The target was a DUF4261 domain-containing protein from Bacillales. Its site combined a helix bearing several charged side chains, a largely nonpolar stretch of strands, and an adjoining loop.

Target sequence: MSLPKIILGIPGYWETRDEFIEAMARKGNGFIYAGSHIGNLNKPKDFFDVEMSEYNPYVAEAFEVAGNGSFKREHIDQLNEHKSIVYLLGEGGSIEKVLDIMEVASAVLHAGGMAVNVESSGRASTKEEWLGLTSSRDIAQVFTAFIQMSREENTFYTTGMHSFGYPDVQTTSEDITGSEVSTLFRIFCLYNLVEAPKITNGETFSTDPSSPIYLLKHKECTMFEEEDPFYNPFGVWNLIRNHRPIN

The starting design was a 66-residue minibinder: MFKEDIRILAVLDSDDEDTDAILEKGKDFIRNVTGNDPNITVTGSKEVYDKDGLKILELTITVLKR

Modelled complex:
Amino acid sequence: MSLPKIILGIPGYWETRDEFIEAMARKGNGFIYAGSHIGNLNKPKDFFDVEMSEYNPYVAEAFEVAGNGSFKREHIDQLNEHKSIVYLLGEGGSIEKVLDIMEVASAVLHAGGMAVNVESSGRASTKEEWLGLTSSRDIAQVFTAFIQMSREENTFYTTGMHSFGYPDVQTTSEDITGSEVSTLFRIFCLYNLVEAPKITNGETFSTDPSSPIYLLKHKECTMFEEEDPFYNPFGVWNLIRNHRPIN
Amino acid sequence: MFKEDIRILAVLDSDDEDTDAILEKGKDFIRNVTGNDPNITVTGSKEVYDKDGLKILELTITVLKR
Repeated sequence: MSLPKIILGIPGYWETRDEFIEAMARKGNGFIYAGSHIGNLNKPKDFFDVEMSEYNPYVAEAFEVAGNGSFKREHIDQLNEHKSIVYLLGEGGSIEKVLDIMEVASAVLHAGGMAVNVESSGRASTKEEWLGLTSSRDIAQVFTAFIQMSREENTFYTTGMHSFGYPDVQTTSEDITGSEVSTLFRIFCLYNLVEAPKITNGETFSTDPSSPIYLLKHKECTMFEEEDPFYNPFGVWNLIRNHRPIN
Repeated sequence: MFKEDIRILAVLDSDDEDTDAILEKGKDFIRNVTGNDPNITVTGSKEVYDKDGLKILELTITVLKR
């Protein structure tokens, strides 16, 4: 089984590798950049691969699209001035691994980063939004930072749950609003993250006793190829609306 | 086989941060990220203070790979 991967893209002001080395040493809260890796000298076995790329004129547009309305004119203007992009690459598959790379991304932001795009889900946050969502280490806020919700035709779905070691979720329904789907997916995903339930194919789920009941059907991730950052090796829960009771 | 010089910058806490201990931690970090039991040596070491009085140790670690 292929290991789930987390990829974080962080545009910044660093013109050279030496500028990034210096910025991390001074403002990286104990993290350093050396030998194309970021780590902490007090935890030398815990390190993350780093790739730096040069200016990309499409960065501001990409962040605006992935940002769910958070990126305003001043953020776009700042992003258009970036000199390089730092990509953090790490193994996912657990809450602990997400929290570890999240902390590194915050250090990179302090060292001159402008914003974070979770490339493995397509969810972008401004610097202020990322730091606000991650400072408490609260799983509900971390979920918000790492998971994107999207719609293709009649299918609503999440991307990025493989970071935590869980399937993503989707539903196809003509009678559910985007707001209702957002609530449903958030509650279902947080149930998985908090309770770590053993869910069997064919079980049912409801957000509360008075809400619609969904049949849970597990399937392989077929929307994305294995090479795609969005690919989920844990599969996808398809939530099927049940319009009559199932016993 | 090839030779690589790797720059490490570390900010020092003056109370408990022994320069020799930082050197060994730096070597351990490079050993771990390089893998394959590399031949490494510290070929440069310099202490500087920035304008705010922050103590910075700059290391150059030379690595022979494989």

On the target, D18, E22 and R26 supplied the helix's charges, beside the nonpolar I21 and A25. The strand region ran from I32 to G39, and the loop from N40 to F47. The binder met this surface mainly with its first strand and first helix.

Each round altered the working design, meaning the best design up to that point. All structures and outcomes described here were computed, and none came from an assay.

## Round 1: R7I and D28I

Binder R7, in the first strand, formed salt bridges with target D18 and E22, while binder D28, in the helix, lay against target P44. With R7I and D28I, the binder was predicted to hold the target far less firmly. No reliable bound arrangement emerged. Losing the charge pairing was a plausible cause, although the two replacements were not separated.

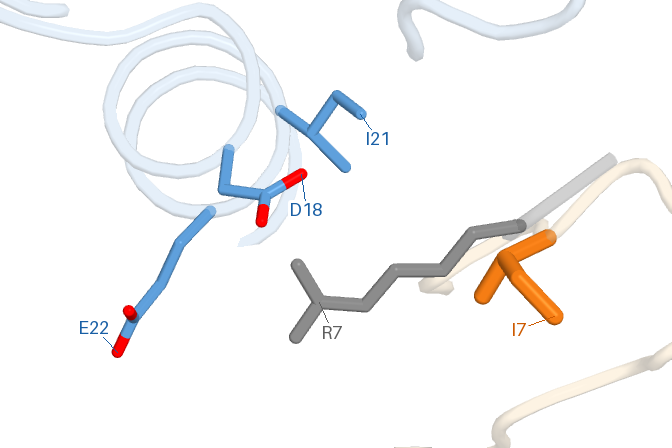
R7I near target D18, I21 and E22, with the old side chain in gray, the new one in orange and target residues in blue. Here and below, any dashes link polar atoms that lie close in one sampled model; a bond that most other predictions lack is treated as absent in the text.

## Round 2: I6M

Binder I6, in the first strand, rested on target A34 and G35. The modelled interaction of the I6M variant lost much of its strength against the working design, and its placement became uncertain. These small target residues offer a shallow surface, which may have suited a compact, branched side chain better than a long, flexible one.

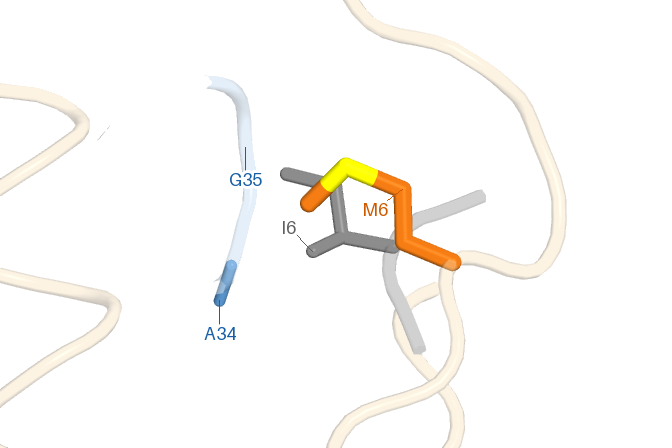
I6M beside target A34 and G35.

## Round 3: F29Y and D52L

F29Y altered a binder helix residue lodged against target I38, G39, L41 and F47, and D52L altered a loop residue that grazed target R26. Once the binder acquired both, the complex was expected to be far less stable. Its geometry could not be settled. Tyrosine's hydroxyl may have been costly to bury among nonpolar groups, but removing an acid near R26 could also have contributed.

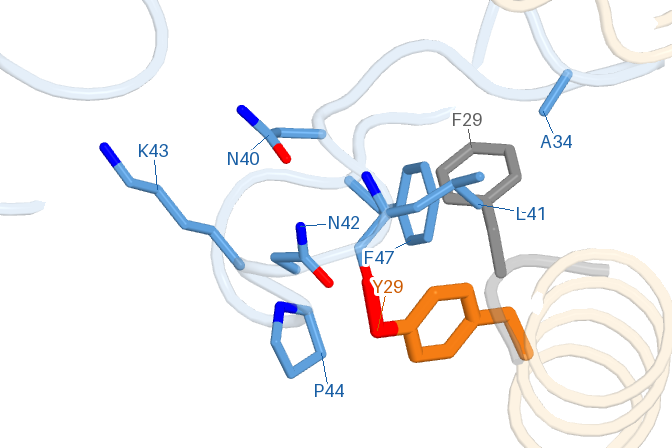
F29Y among target residues including A34, L41, P44 and F47.

## Round 4: L9M

Binder L9, in the first strand, covered target I21, E22 and A25. For L9M, predicted binding showed no clear direction, and the replacement was not kept. Methionine retained I21 and E22 but let go of A25, while binder R7 picked up a contact with I21. A flexible nonpolar side chain of similar size apparently served about as well as leucine.

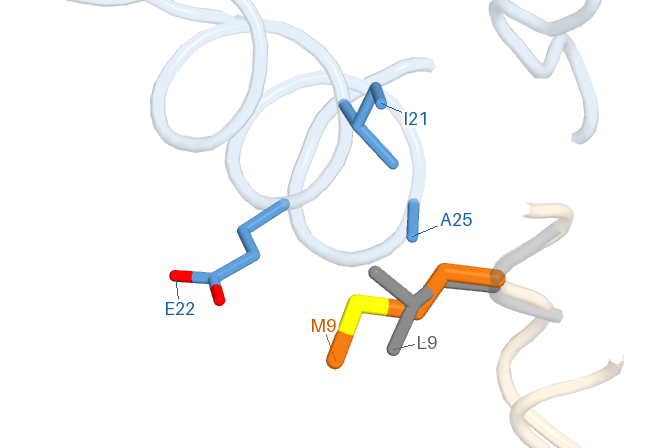
L9M against target I21, E22 and A25.

## Round 5: I8V

Binder I8, in the first strand, made only glancing contact with target I32 and A34. With I8V, the binder's computed hold on the target was far weaker, and no dependable complex was obtained. The light starting contacts hardly explained so large a loss from removing one carbon. Isoleucine may also have helped to position the binder's own strand.

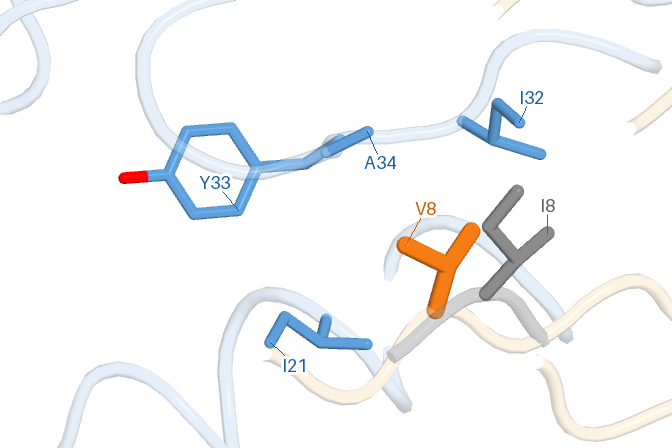
I8V near target I21, I32, Y33 and A34.

## Round 6: L9P

L9P replaced the binder leucine that lay across target I21, E22 and A25. The variant's predicted interaction fell far below that of the working design, with no well-defined binding position. Proline lacks a backbone amide hydrogen and restricts the chain's shape, so it probably distorted the strand as well as shortening the side chain.

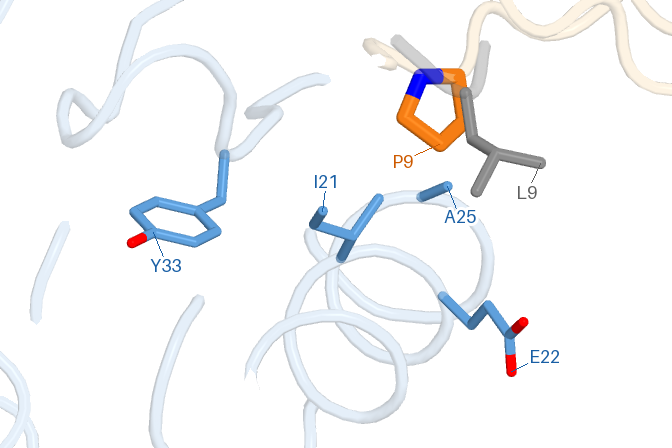
L9P laid onto the earlier design's pose, with target I21, E22, A25 and Y33.

## Round 7: R7W

R7W put a large neutral ring in place of the binder arginine paired with target D18 and E22. Given this replacement, the complex was expected to be much less stable. New contacts could not be assigned with confidence. Tryptophan cannot form salt bridges, and its bulk presumably offered little in return on this acidic patch.

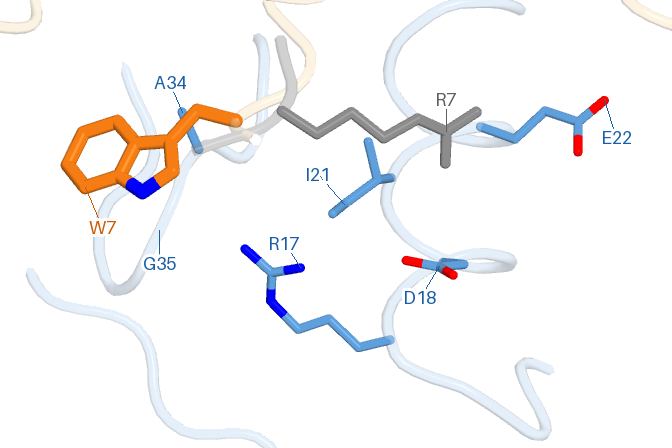
R7W with target residues including D18, I21 and E22.

## Round 8: L9Y and F29Y

Tyrosine replaced both binder L9, which faced the target helix, and binder F29, which met target I38, G39, L41 and F47. Predicted binding moved sharply downward, and the binder found no convincing seat. Both variants containing F29Y had now fared poorly, casting suspicion on the hydroxyl, though crowding at position 9 was also possible.

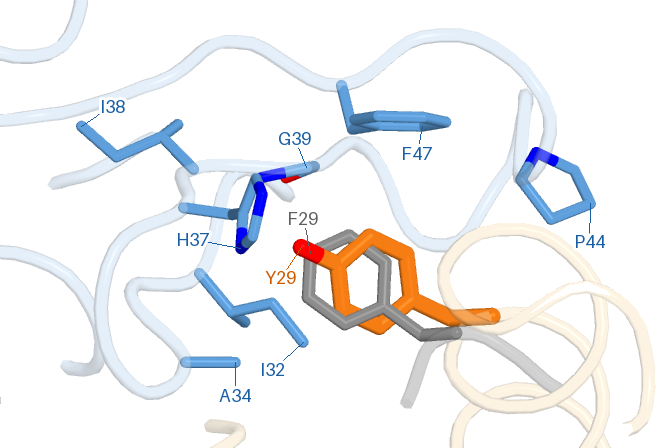
F29Y amid target residues including I32, H37, G39 and F47.

## Round 9: I6V and V33W

Binder I6 touched target A34 and G35, and binder V33, in the helix, touched target H37 and F47. With I6V and V33W, the binder was predicted to hold the target about as firmly, and neither was carried forward.

Valine preserved the contacts of position 6, consistent with a preference for compact branching there. Tryptophan kept H37 and F47 and also reached G35. Elsewhere, binder K51 paired with target E22 and binder L54 met target R26, while binder D50 lost its salt bridge to R26.

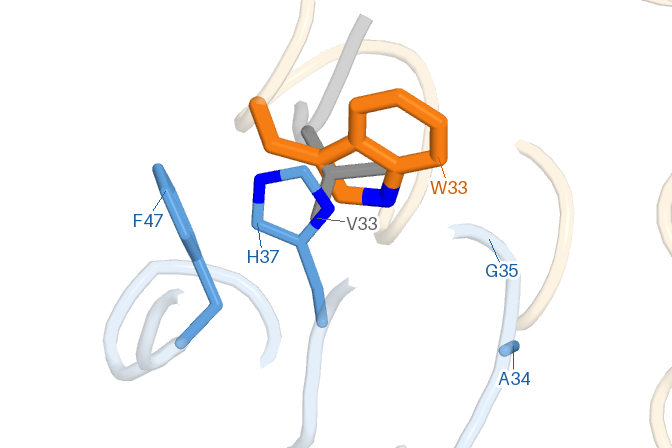
V33W beside target A34, G35, H37 and F47.

## Round 10: I56W

Binder I56, in the third strand, only brushed target R26. The computed interaction of the I56W variant was far weaker than the working design's, and its arrangement was left unresolved. So marginal a contact explained little, but the large ring may have disrupted the binder's own packing or crowded the target helix.

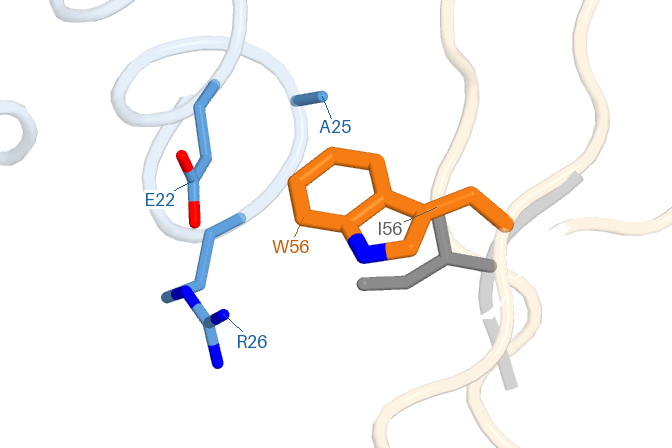
I56W near target E22, A25 and R26.

## Round 11: L9G and V11F

L9G removed the binder side chain covering target I21, E22 and A25, and V11F enlarged a strand neighbour that skimmed target A25 and R26. With both in place, the complex was expected to be far less stable. No trustworthy placement resulted. Glycine probably left a gap and loosened the strand, while phenylalanine may have lacked room.

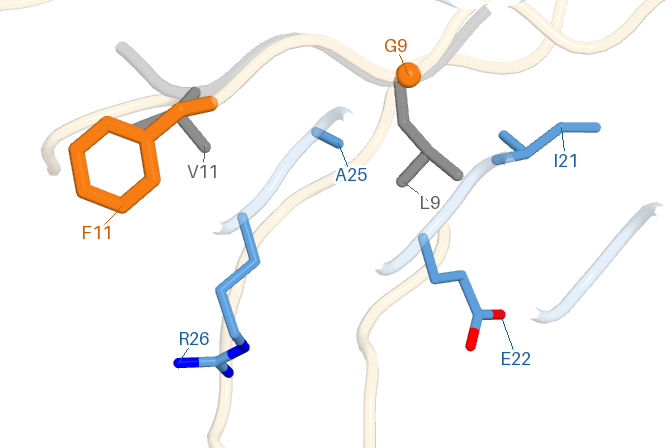
L9G and V11F facing target I21, E22, A25 and R26.

## Round 12: I8W

I8W enlarged the binder residue in light contact with target I32 and A34. The predicted effect on binding was steeply downward, and the bound geometry was unreliable. Since both a smaller and a larger side chain had done badly, position 8 seemed to require a close steric fit.

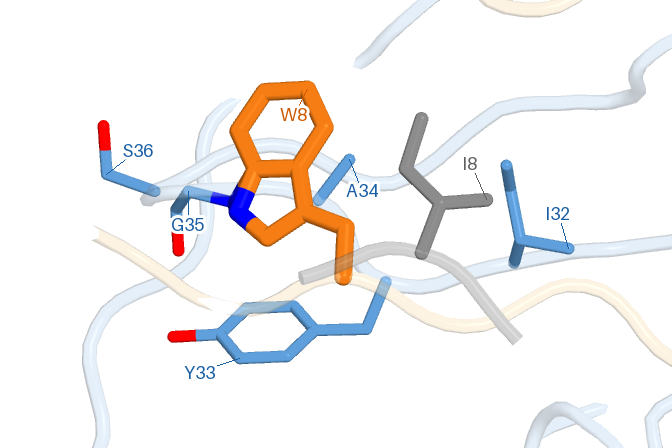
I8W alongside target I32 through S36.

## Round 13: G26E and N32F

In the binder helix, G26 lay just within reach of target L41, while N32 rested on target P44 and hydrogen-bonded to its backbone. With G26E and N32F, the modelled binder held the target far less firmly and could not be placed with confidence. Phenylalanine could not supply that hydrogen bond, and glutamate added bulk and charge near a leucine. Either might have accounted for the loss.

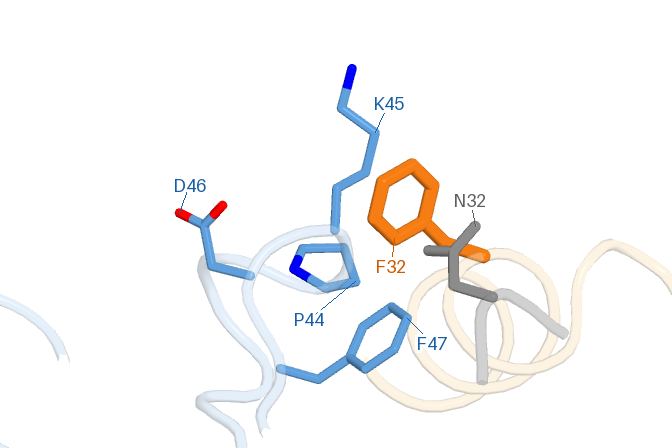
N32F laid onto the earlier design's pose, with target P44, K45, D46 and F47.

## Round 14: D13E

Binder D13 sat in a loop and had no persistent contact with the target. The predicted interaction of the D13E variant gained greatly in strength, and this variant became the working design.

Glutamate made no lasting target contact either. Elsewhere, binder K51 formed a salt bridge with target E22 and binder L54 settled against target R26, which lost its pairing with binder D50. The same exchange had brought no net gain in round 9, so the contacts did not explain the improvement. An effect on the loop's conformation was one possibility.

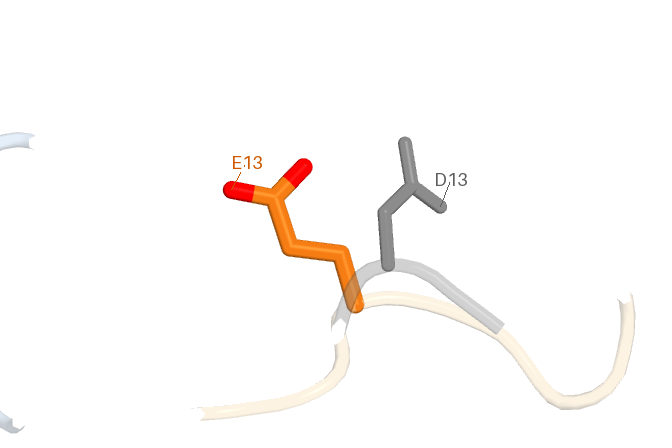
D13E in the binder, with no target residue close enough to be drawn.

## Round 15: F2T and A10V

In the binder's first strand, F2 had no regular target contact and A10 scarcely reached target A25. Once the binder acquired F2T and A10V, the complex was expected to be more stable, and both joined D13E in the working design.

V10 lightly touched target A25 and L41, and binder V11 now sat snugly against A25. Valine favors strands and may have firmed up this segment, but its contribution could not be separated from that of F2T.

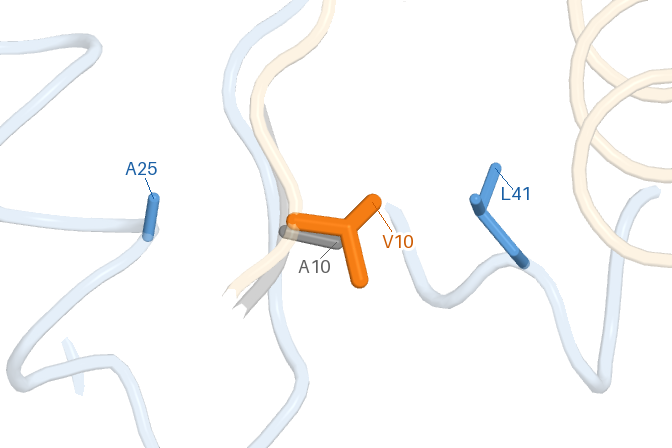
A10V near target A25 and L41.

## Round 16: I22Y and D28V

In the working design's helix, I22 grazed target L41 and D28 only brushed target P44. For I22Y with D28V, computed binding dropped sharply, and the pair was set aside.

V28 made fuller contact with P44, while Y22 remained at the fringe of L41. Binder K51 and L54 lost their contacts with target E22 and R26, and binder D50 paired with R26 again. Closer packing at the target loop may have come at the expense of the fit along its helix.

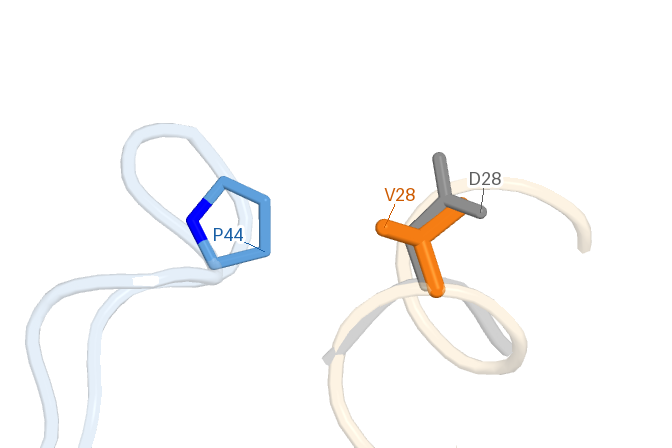
D28V beside target P44.

## Round 17: L59M

Binder L59, in the third strand, made no sustained contact with the target. With L59M, the binder was predicted to hold the target less firmly, so leucine stayed.

Methionine did not engage the target either, yet binder I8 loosened from target I32 and binder V11 from target A25. The salt bridge from binder K51 to target E22 gave way to one from binder D50 to target R26. A change in internal packing had plausibly shifted the binding face.

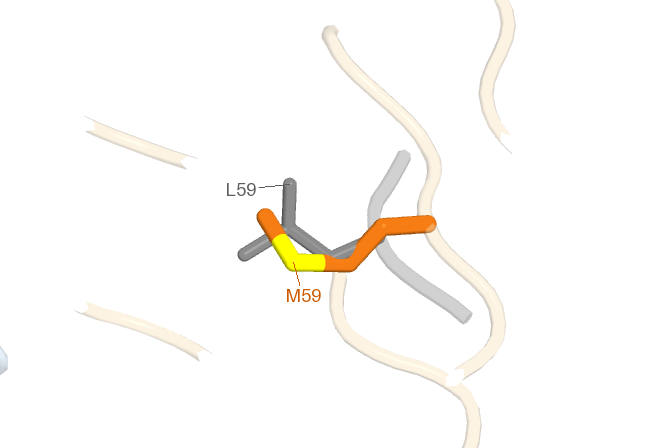
L59M in the binder, with no target residue near enough to show.

## Round 18: R7E and F29W

Binder R7 now paired with target D18, and binder F29 nestled among target I32, A34, H37, G39, L41, P44 and F47. The modelled interaction of the variant carrying R7E and F29W lost strength against the working design, and neither replacement was kept.

W29 retained the phenylalanine's contacts and added target I38, whereas E7 placed a negative charge close to target D18. Repulsion was the likelier cause, although tryptophan's own effect was unknown. The bound arrangement survived without R7, perhaps helped by the replacements adopted earlier.

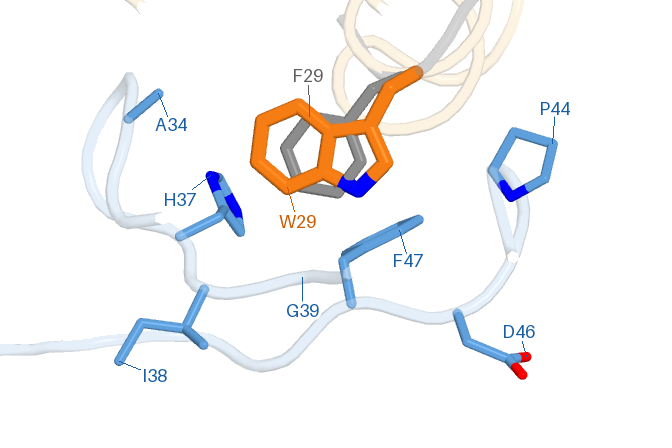
F29W among target residues including H37, I38, P44 and F47.

## The resulting design

The best design came from round 15 and carried F2T, A10V and D13E. Its predicted binding was far better than the starting design's, and its interface was modelled with confidence.

Final sequence: MTKEDIRILVVLESDDEDTDAILEKGKDFIRNVTGNDPNITVTGSKEVYDKDGLKILELTITVLKR

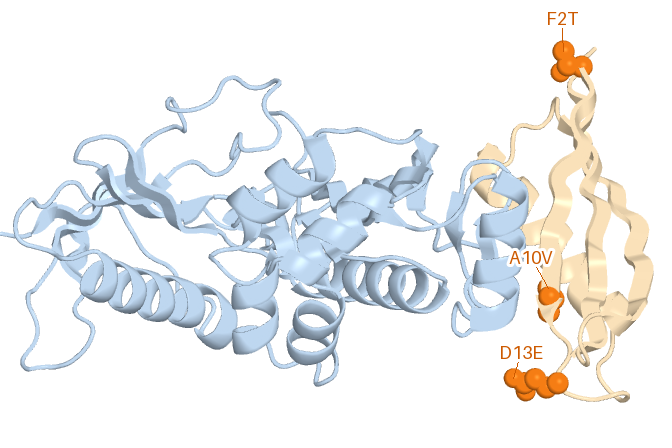
The whole final complex, with the target in pale blue, the binder in pale orange and side chains that differ from the start as orange spheres.

## What the target wanted

The predictions favored a first strand with a positive charge at binder position 7, facing target D18, surrounded by aliphatic side chains of moderate size. Binder I6 and I8 covered target A34, with I8 also reaching I32, while binder L9 and V11 lay along the target helix. Methionine was tolerated at position 9, and valine at position 6 in company with V33W. Position 8 preferred isoleucine to either alternative tried.

In the binder helix, the favored design placed a nonpolar aromatic ring at position 29, between the target's strands and loop, with V33 against target H37 and F47. Binder K25 and N32 supplied hydrogen bonds to target N42 and the backbone of P44. At the target helix, binder K51 paired with E22, while binder D52 and L54 engaged R26 through charge and packing respectively.

The predictions disfavored proline at position 9, methionine at 6, and tryptophan at 7, 8 or 56. Tyrosine at 29 and an acid at 7 were also suspect, though tested only alongside other replacements. Away from the interface, the models preferred glutamate at 13 and leucine at 59, where even conservative replacements changed predicted binding.